# Mutating a minibinder against a TusD homolog

The surface this binder covers is a largely hydrophobic helix face, bordered by loops and charged side chains, on the sulfurtransferase TusD homolog of Paraphotobacterium marinum. The 76-residue minibinder meets it mainly with two helices and the loop between them. All structures and binding effects described here are computed, and none is measured.

Target: MLIVKYLLIINKASYNSQRIISSLLFAEALLKKDHIIDKVFFYADATTIANKNIYYSSDETNFLEKWVKLSKNYKFELHLCHTAASKRGIVESNTDYLDTNFILSGLSVMSESLLMVDRVVQF

Starting binder: RSIEEAVEELFDIVKDMLEDGEFPSPSAAYEGGLQIMITLYNRGFLSEDDMDKIIKAAKGDLDEMKDAILEFVKSR

Predicted starting complex, target first:
């Protein structure tokens, strides 16, 4: 069996919960098939996923929790575009706002991952 | 997937980010291109001399930088 290494990029999710759902389903499916996620990068409005103060009612999917659980179970990093997150008030100095399982990073980290993976998927 | 394909994808991402307003200016997007170039250098795809020539050829233009990078990675 060929093991495929992926970079996942999520950038247009804040007003379209379908894209967040699609990204989670895709990640779960590829991991179930024993493929590898190198990193997940959140850009633009998708960086707001890292806000630990977002309210989720009991019948809603908590996307932050889902991503963090996958990251811990399958040992891959969750990265936020530093510029996009900062524009949305998500900064390292505000630990009440930023979930610490997310890493603020730049294009160089994304570029390194993209150069080393087999496939890149954007949502 | 070849190094050429990866370079194309990286620059497409930077251009999409610029069009989507994630950079405050075209010069900020060009700095993103410089980060891609430096990553290629750190991974052994470009020499310091290659980077100097790429910067001179690009003259602050993102598409010109991509084209110059592609020339150097193909010749290696």
């Amino acid at each position: 069996m060929l093991i495929v290494k992926y970079l996942l990029i999520i950038n247009k999710a804040s007003y379209n919960s379908q894209r967040i759902i699609s990204s989670l389903l895709f990640a779960e499916a590829l991991l179930k098939k024993d493929h590898i996620i190198d990193k997940v990068f959140f850009y633009a409005d998708a960086t707001t996923i890292a806000n630990k103060n977002i309210y989720y009612s009991s019948d809603e999917t908590n996307f932050l929790e889902k991503w963090v659980k996958l990251s811990k179970n399958y040992k891959f990093e969750l990265h936020l575009c530093h510029t996009a997150a900062s524009k949305r008030g998500i900064v390292e100095s505000n630990t009440d706002y930023l979930d610490t399982n997310f890493i603020l990073s730049g294009l160089s980290v994304m570029s390194e991952s993209l150069l080393m993976v087999d496939r890149v998927v954007q949502f | 997937r070849s190094i050429e394909e990866a370079v194309e994808e990286l620059f497409d991402i930077v251009k999409d980010m610029l069009e989507d307003g994630e950079f405050p200016s075209p010069s900020a997007a060009y700095e993103g291109g410089l980060q891609i170039m430096i990553t290629l250098y750190n991974r052994g795809f470009l020499s310091e001399d290659d980077m100097d020539k790429i910067i001179k050829a690009a003259k602050g233009d993102l598409d010109e930088m991509k084209d110059a990078i592609l020339e150097f990675v193909k010749s290696r």

Each round mutates the reference, meaning the best binder so far, and is compared with it.

## Round 1: R1M, D20E, Q35E

Binder R1 hydrogen-bonds to the target backbone at L114 and V117, and Q35 does so at L107 and S108. Binder D20 forms a salt bridge with target K12. Predicted binding is about the same, so the reference stays. M1 rests on target V120, E20 has no lasting partner, and E35 keeps the backbone bonds. The lost polar contacts may be dispensable or offset by the new packing.

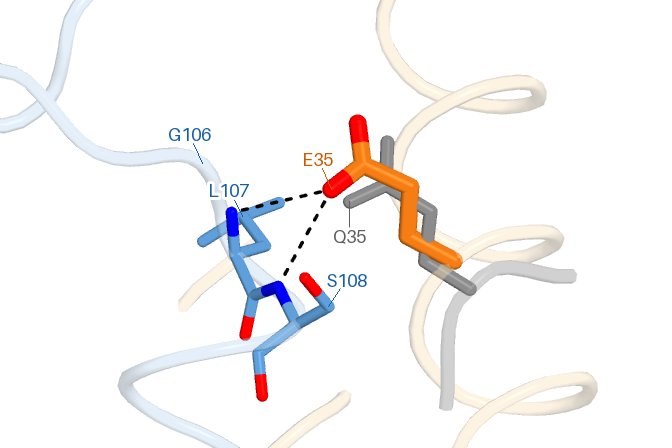
Q35E beside target G106, L107 and S108, with the old side chain gray, the new one orange and target residues blue. Each close-up shows one of several predicted models, with close polar atoms joined by dashes; the text goes by what most predictions agree on, which may be fewer bonds.

## Round 2: I13S, E22L, R43F

Binder I13 touches target M110, E22 touches target A44 and pairs with R88, and R43 pairs with target E112 while lying against M116. The variant is predicted to bind far more weakly and is dropped. No reliable complex emerges. Removing a hydrophobic contact and both salt bridges together is a plausible cause.

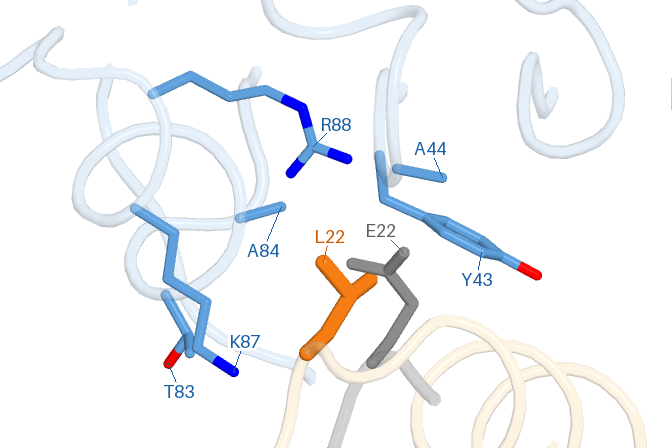
E22L with target Y43, A44, A84, K87 and R88.

## Round 3: S27K, Q35E

Binder S27 has no stable target contact, while Q35 bonds to the backbone of target L107 and S108. The calculation shows no clear preference, and the reference stands. K27 stays unengaged, E35 keeps the bonds, and binder I13 gains target Y43. Glutamate seems an adequate substitute here.

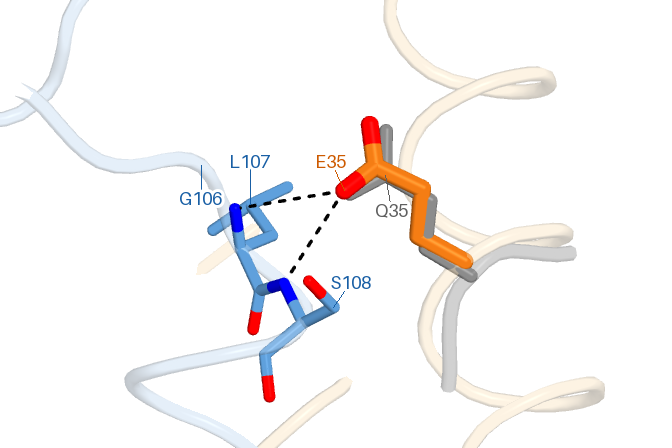
Q35E near target G106, L107 and S108.

## Round 4: R1N, A6V, G32L

Binder R1 bonds to the backbone of target L114 and V117, A6 grazes target L114 and L115, and G32 grazes target L107. This set is strongly disfavored by the calculation and discarded. The binder cannot be placed with confidence. Leucine may crowd the space that glycine leaves for target L107, but that mutation is not isolated.

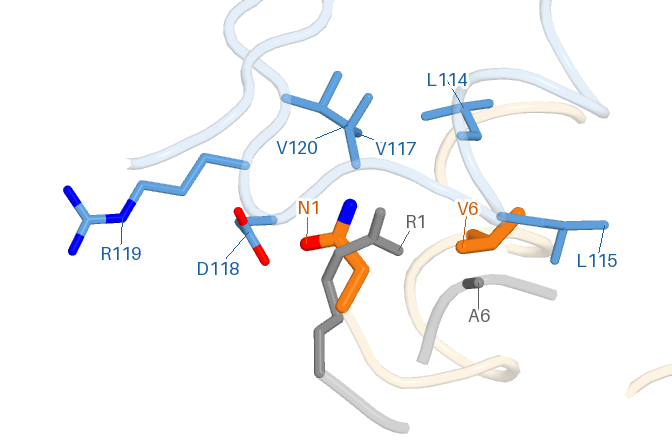
R1N and A6V with target L114, L115, V117 and V120.

## Round 5: A6S, L10G

Binder A6 lightly touches target L114 and L115, and L10 nestles against target M110, S111 and L114. The pair is predicted to weaken binding and is not kept. The new contacts are uncertain. Glycine probably leaves a hydrophobic gap and may destabilize the binder's first helix.

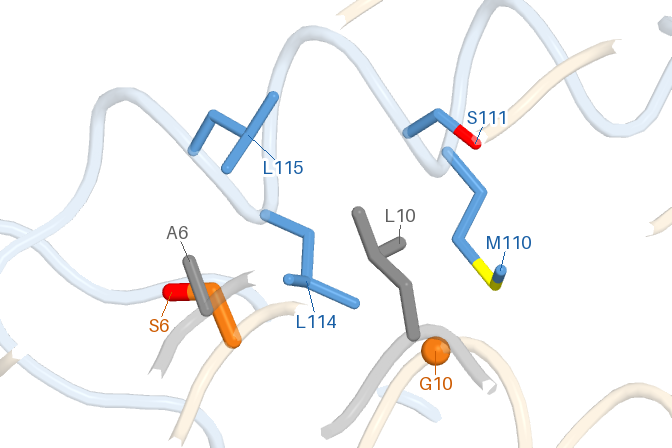
L10G and A6S with target M110, S111, L114 and L115.

## Round 6: M17W, D20N, E22R

Binder M17 lies against target Y43, while D20 and E22 pair with target K12 and R88, respectively. These mutations are expected to reduce affinity, so the reference holds. W17 spreads over target I9, Y43, L107 and M110, but both salt bridges vanish and R22 approaches the like-charged target K12. Binder I13 and G21 also lose contacts. Poorer electrostatics may outweigh the added packing.

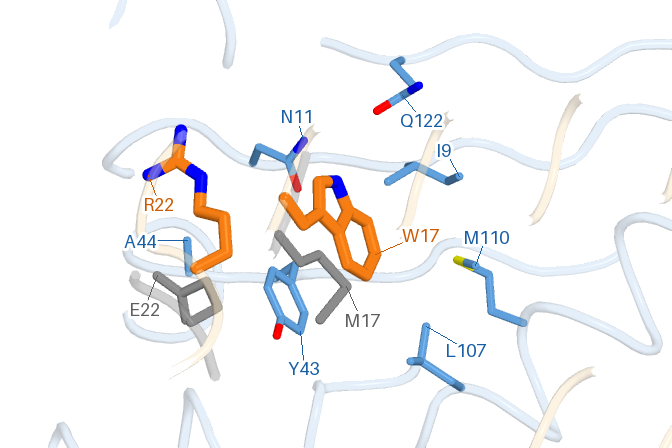
M17W and E22R with target I9, Y43, A44, L107 and M110.

## Round 7: A6R, G21Q, L40M

Binder A6 grazes target L114 and L115, the G21 backbone bonds to target K87, and L40 rests on target L115. Expected affinity hardly moves, and nothing is carried forward. R6 packs against target L114 and L115 and bonds to their backbone and that of V117. Q21 keeps its backbone bond, while M40 only brushes target L115. A gain at position 6 may cancel a loss at 40.

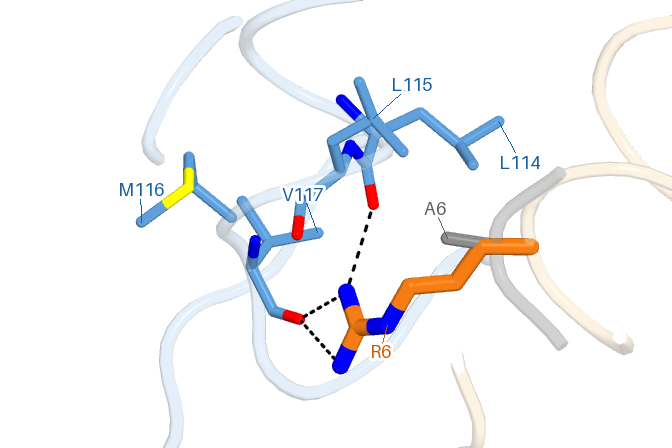
A6R with target L114, L115, M116 and V117.

## Round 8: A6L, Q35K

Binder A6 sits at the edge of target L114 and L115, and Q35 bonds to the backbone of target L107 and S108. The variant is predicted to bind much worse and is set aside. Its placement is unresolved. Target L107 and S108 begin a helix, where exposed backbone NH groups generally welcome hydrogen-bond acceptors, so lysine is a likely mismatch. A6L may also contribute.

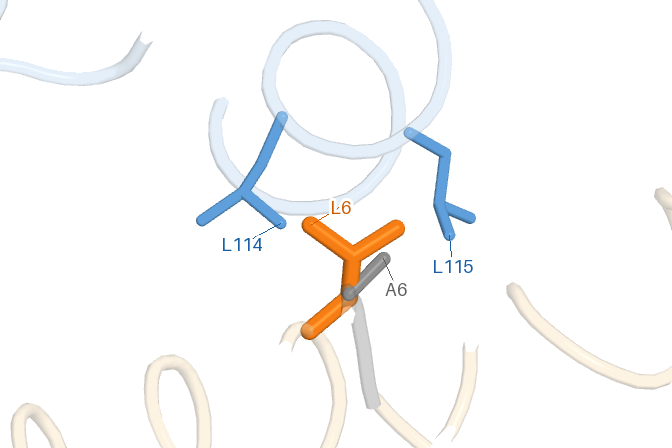
A6L beside target L114 and L115.

## Round 9: L10F, F23Y

Binder L10 contacts target M110, S111 and L114, and F23 contacts target L107. Predicted binding stays level, leaving the reference in place. F10 additionally reaches target L107, while Y23 nearly loses it and binder Q35 loses its bond to target S108. Position 10 appears to have room for a larger hydrophobic group.

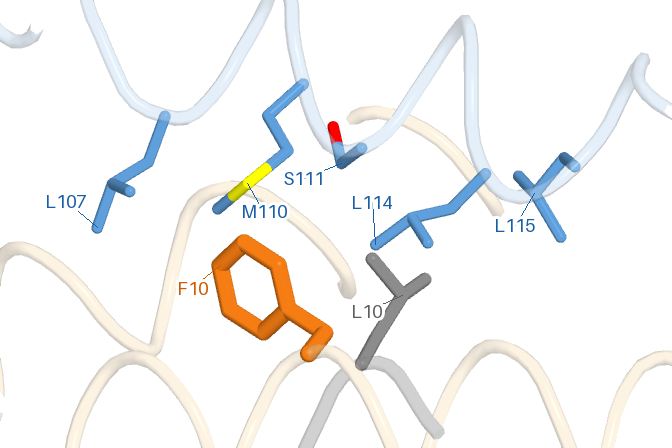
L10F with target L107, M110, S111 and L114.

## Round 10: A6G, R43M

Binder A6 skims target L114 and L115, while R43 lies along target E112 and M116 and pairs with the glutamate. The mutations are predicted to strengthen binding, and both enter the reference. G6 remains marginal, but M43 trades the salt bridge for packing that extends to target L115. Methionine plausibly suits this greasy patch better, though A6G may share the credit.

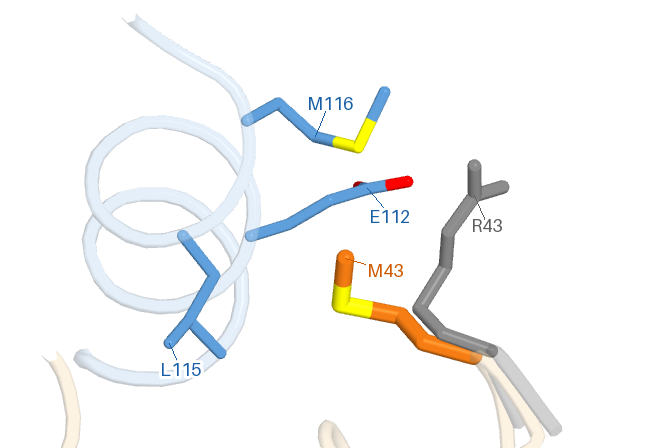
R43M with target E112, L115 and M116.

## Round 11: T39N, L40Q

Binder T39 sits against target S111 and E112, and L40 against target L115. A large drop in affinity is predicted, and neither mutation is kept. The model finds no dependable arrangement. Burying polar amides without good hydrogen-bond partners is a likely cost.

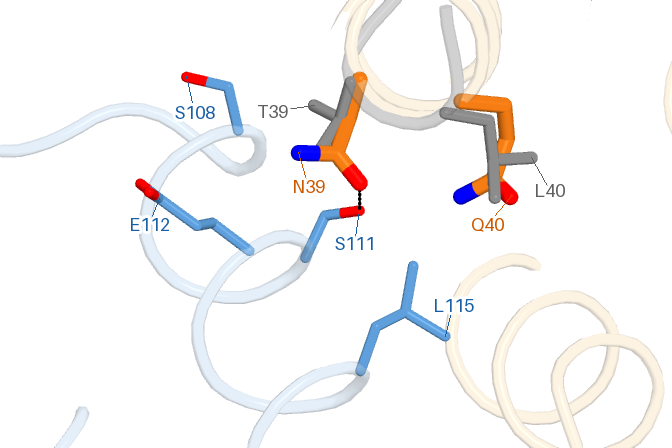
T39N and L40Q with target S108, S111, E112 and L115.

## Round 12: R1N, E22D

Binder R1 bonds to the backbone of target L114, and E22 engages target A44, K87 and R88. The calculation rates the variant about equal, so the reference is retained. N1 makes only glancing contacts. D22 keeps the salt bridge to target R88 and exchanges the K87 bond for one to the A44 backbone, also touching A84. These changes may balance, and R1N now seems an unlikely sole cause of the round 4 result.

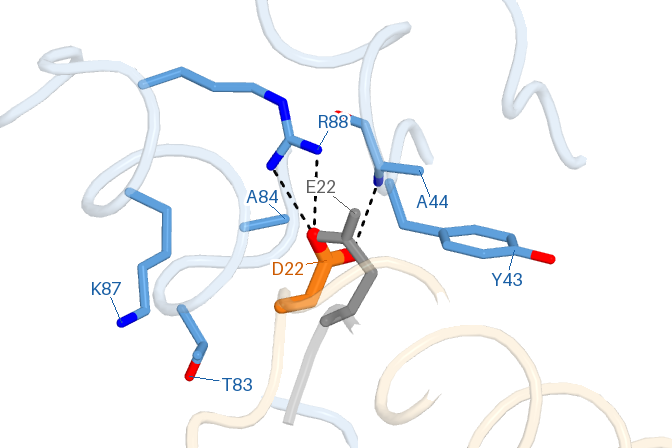
E22D with target A44, A84, K87 and R88.

## Round 13: E22D, Q35E

Binder E22 again starts against target A44, K87 and R88, and Q35 bonds to the backbone of target L107 and S108. This combination is predicted to bind more tightly and becomes the reference. D22 repeats its round 12 contacts, E35 holds target L107, and binder D16 gains hydrogen bonds to target N11 and Y43. Both mutations appear in earlier neutral variants, so the benefit may depend on their pairing or on the surrounding sequence.

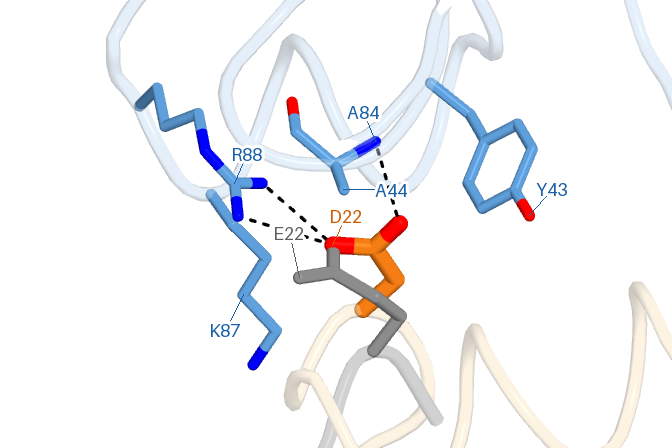
E22D among target Y43, A44, A84, K87 and R88.

## Round 14: G6R, D20K, T39V

Binder G6 scarcely reaches target L114 and L115, D20 now rests on target A44, and T39 meets target S111 and E112. The trio is expected to enhance affinity and is carried forward. R6 makes the backbone bonds and packing seen in round 7, V39 adds target S108, and binder E9 gains target V120 and Q122. K20 keeps target A44 but sits near the positive K12. Arginine's bonds and valine's nonpolar fit probably outweigh any repulsion, though their shares are unknown.

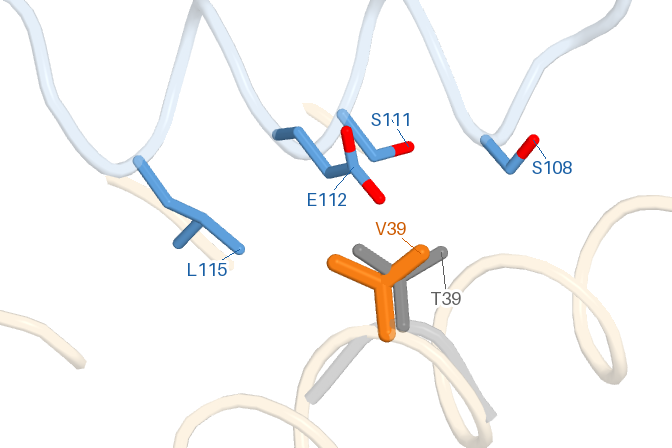
T39V with target S108, S111, E112 and L115.

## Round 15: E9M, P24E, F45H

Binder E9 lies on target L114 and V120 and bonds to Q122. Binder P24 touches target K87, and F45 has no regular partner. No real change in binding is predicted, and the reference stays. M9 preserves the packing without the hydrogen bond, E24 only grazes target K87, and H45 remains unengaged. The bond to target Q122 seems dispensable.

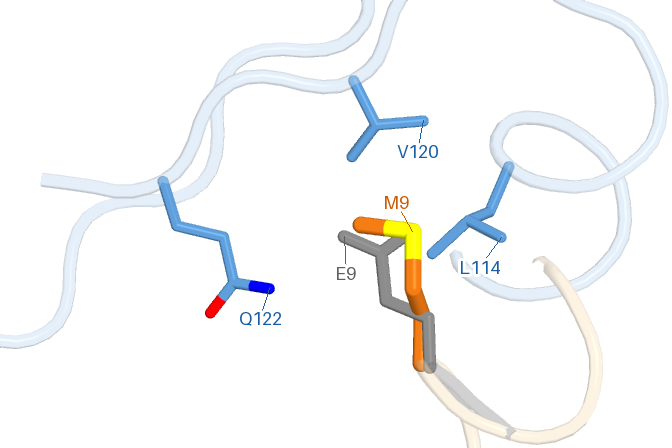
E9M with target L114, V120 and Q122.

## Round 16: I3F, L10M, D22M

Binder I3 brushes target L115, L10 contacts target M110, S111, L114 and L115, and D22 engages target A44, A84 and R88. The calculation heavily disfavors the variant, which is dropped. F3 settles on target L115, M10 loses target M110, and M22 packs more widely but forfeits its salt bridge and hydrogen bond. Losing that acid is a likely cause, consistent with rounds 2 and 6, although it is never tested alone.

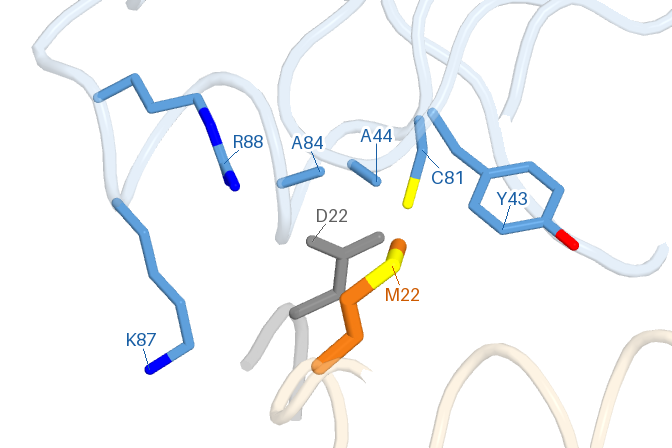
D22M with target Y43, A44, C81, A84 and R88.

## Round 17: S2T, M43F

Binder S2 makes no persistent contact, and M43 covers target L115 and M116. Predicted affinity is similar, so neither mutation is adopted. T2 stays free, while F43 covers the same patch plus target E112, and binder E9 loses target V120 and Q122. Position 43 seems to accept either hydrophobic shape.

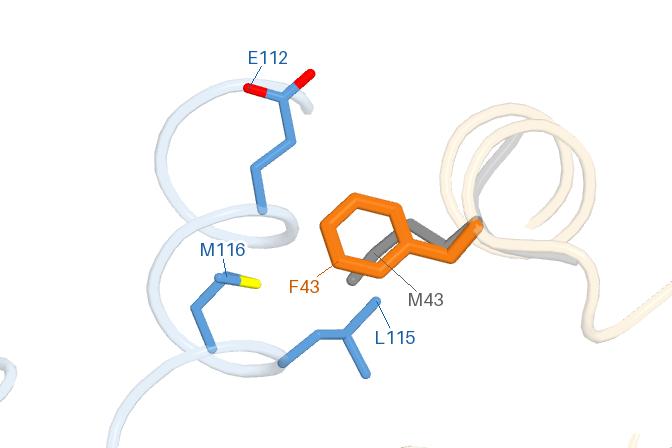
M43F with target E112, L115 and M116.

## Round 18: P24E, S25N, S47T

Binder P24 leans on target K87, while S25 and S47 have no settled contacts. The variant is predicted to bind about as well, and the reference is unchanged. E24 forms a salt bridge with target K87, and N25 and T47 stay unengaged. That bridge, absent in round 15, may be too fleeting or solvated to matter.

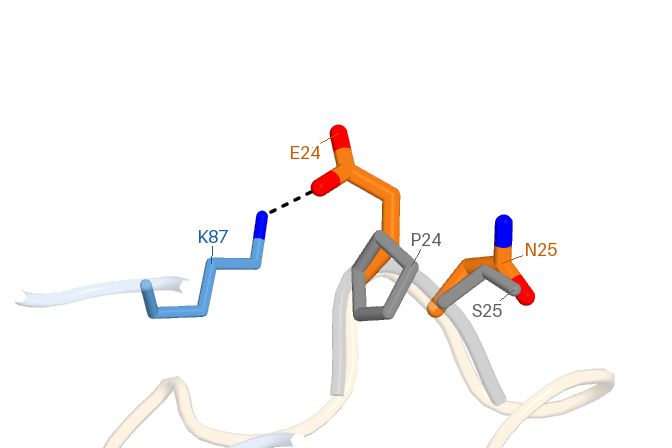
P24E and S25N with target K87.

## Round 19: R6F, K20I, P24D

Binder R6 bonds to the backbone of target L114, L115 and V117, K20 touches target A44, and P24 touches target K87. The set is predicted to weaken binding greatly and is rejected. F6 retains packing but cannot make those bonds, I20 contacts target Y43 and A44, and D24 pairs with target K87. Binder E9, L10 and M17 also lose contacts. The design may have come to rely on arginine's bonds, though the other mutations could contribute.

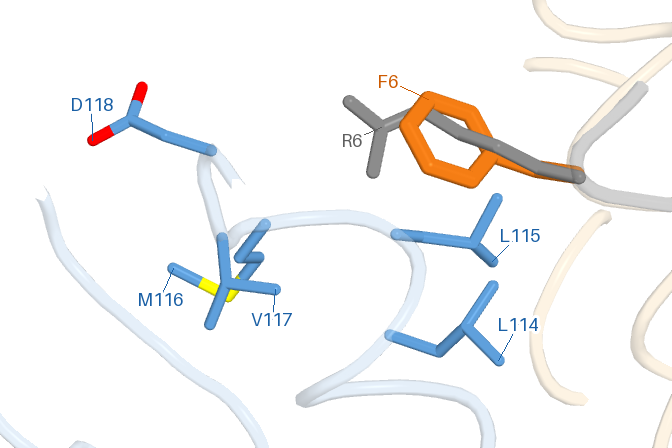
R6F with target L114, L115, V117 and D118.

## The resulting design

The best design is the round 14 reference, predicted to bind far better than the start. Its net mutations are A6R, D20K, E22D, Q35E, T39V and R43M.

Final binder: RSIEERVEELFDIVKDMLEKGDFPSPSAAYEGGLEIMIVLYNMGFLSEDDMDKIIKAAKGDLDEMKDAILEFVKSR

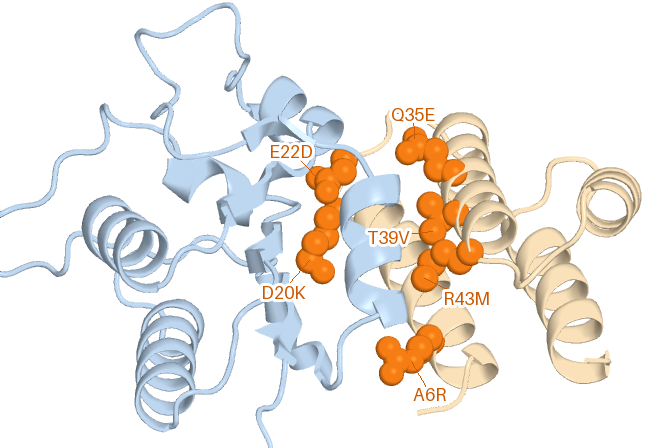
The final complex, with the target pale blue, the binder pale orange and side chains that differ from the start as orange spheres.

## What this target wants from a binder

The predictions favor hydrophobic coverage of the target helix from L107 to M116. Binder L10, I13 and M17 supply it from one helix, and V39, L40 and M43 from the other, with phenylalanine tolerated at 10 and 43.

Around that core they favor specific polar contacts: arginine at binder position 6 for the backbone of target L114, L115 and V117, an acid at 22 for target R88, and glutamate or glutamine at 35 for the backbone at the start of the target helix. Salt bridges from binder positions 20, 24 and 43 appear optional.

The calculation disfavors variants that remove the acid at 22, put lysine at 35, strip hydrophobic bulk from 10 or 13, place amides at 39 and 40, enlarge G32, or put valine, leucine or phenylalanine at 6. Because every round combines mutations, each of these single-position preferences remains an inference.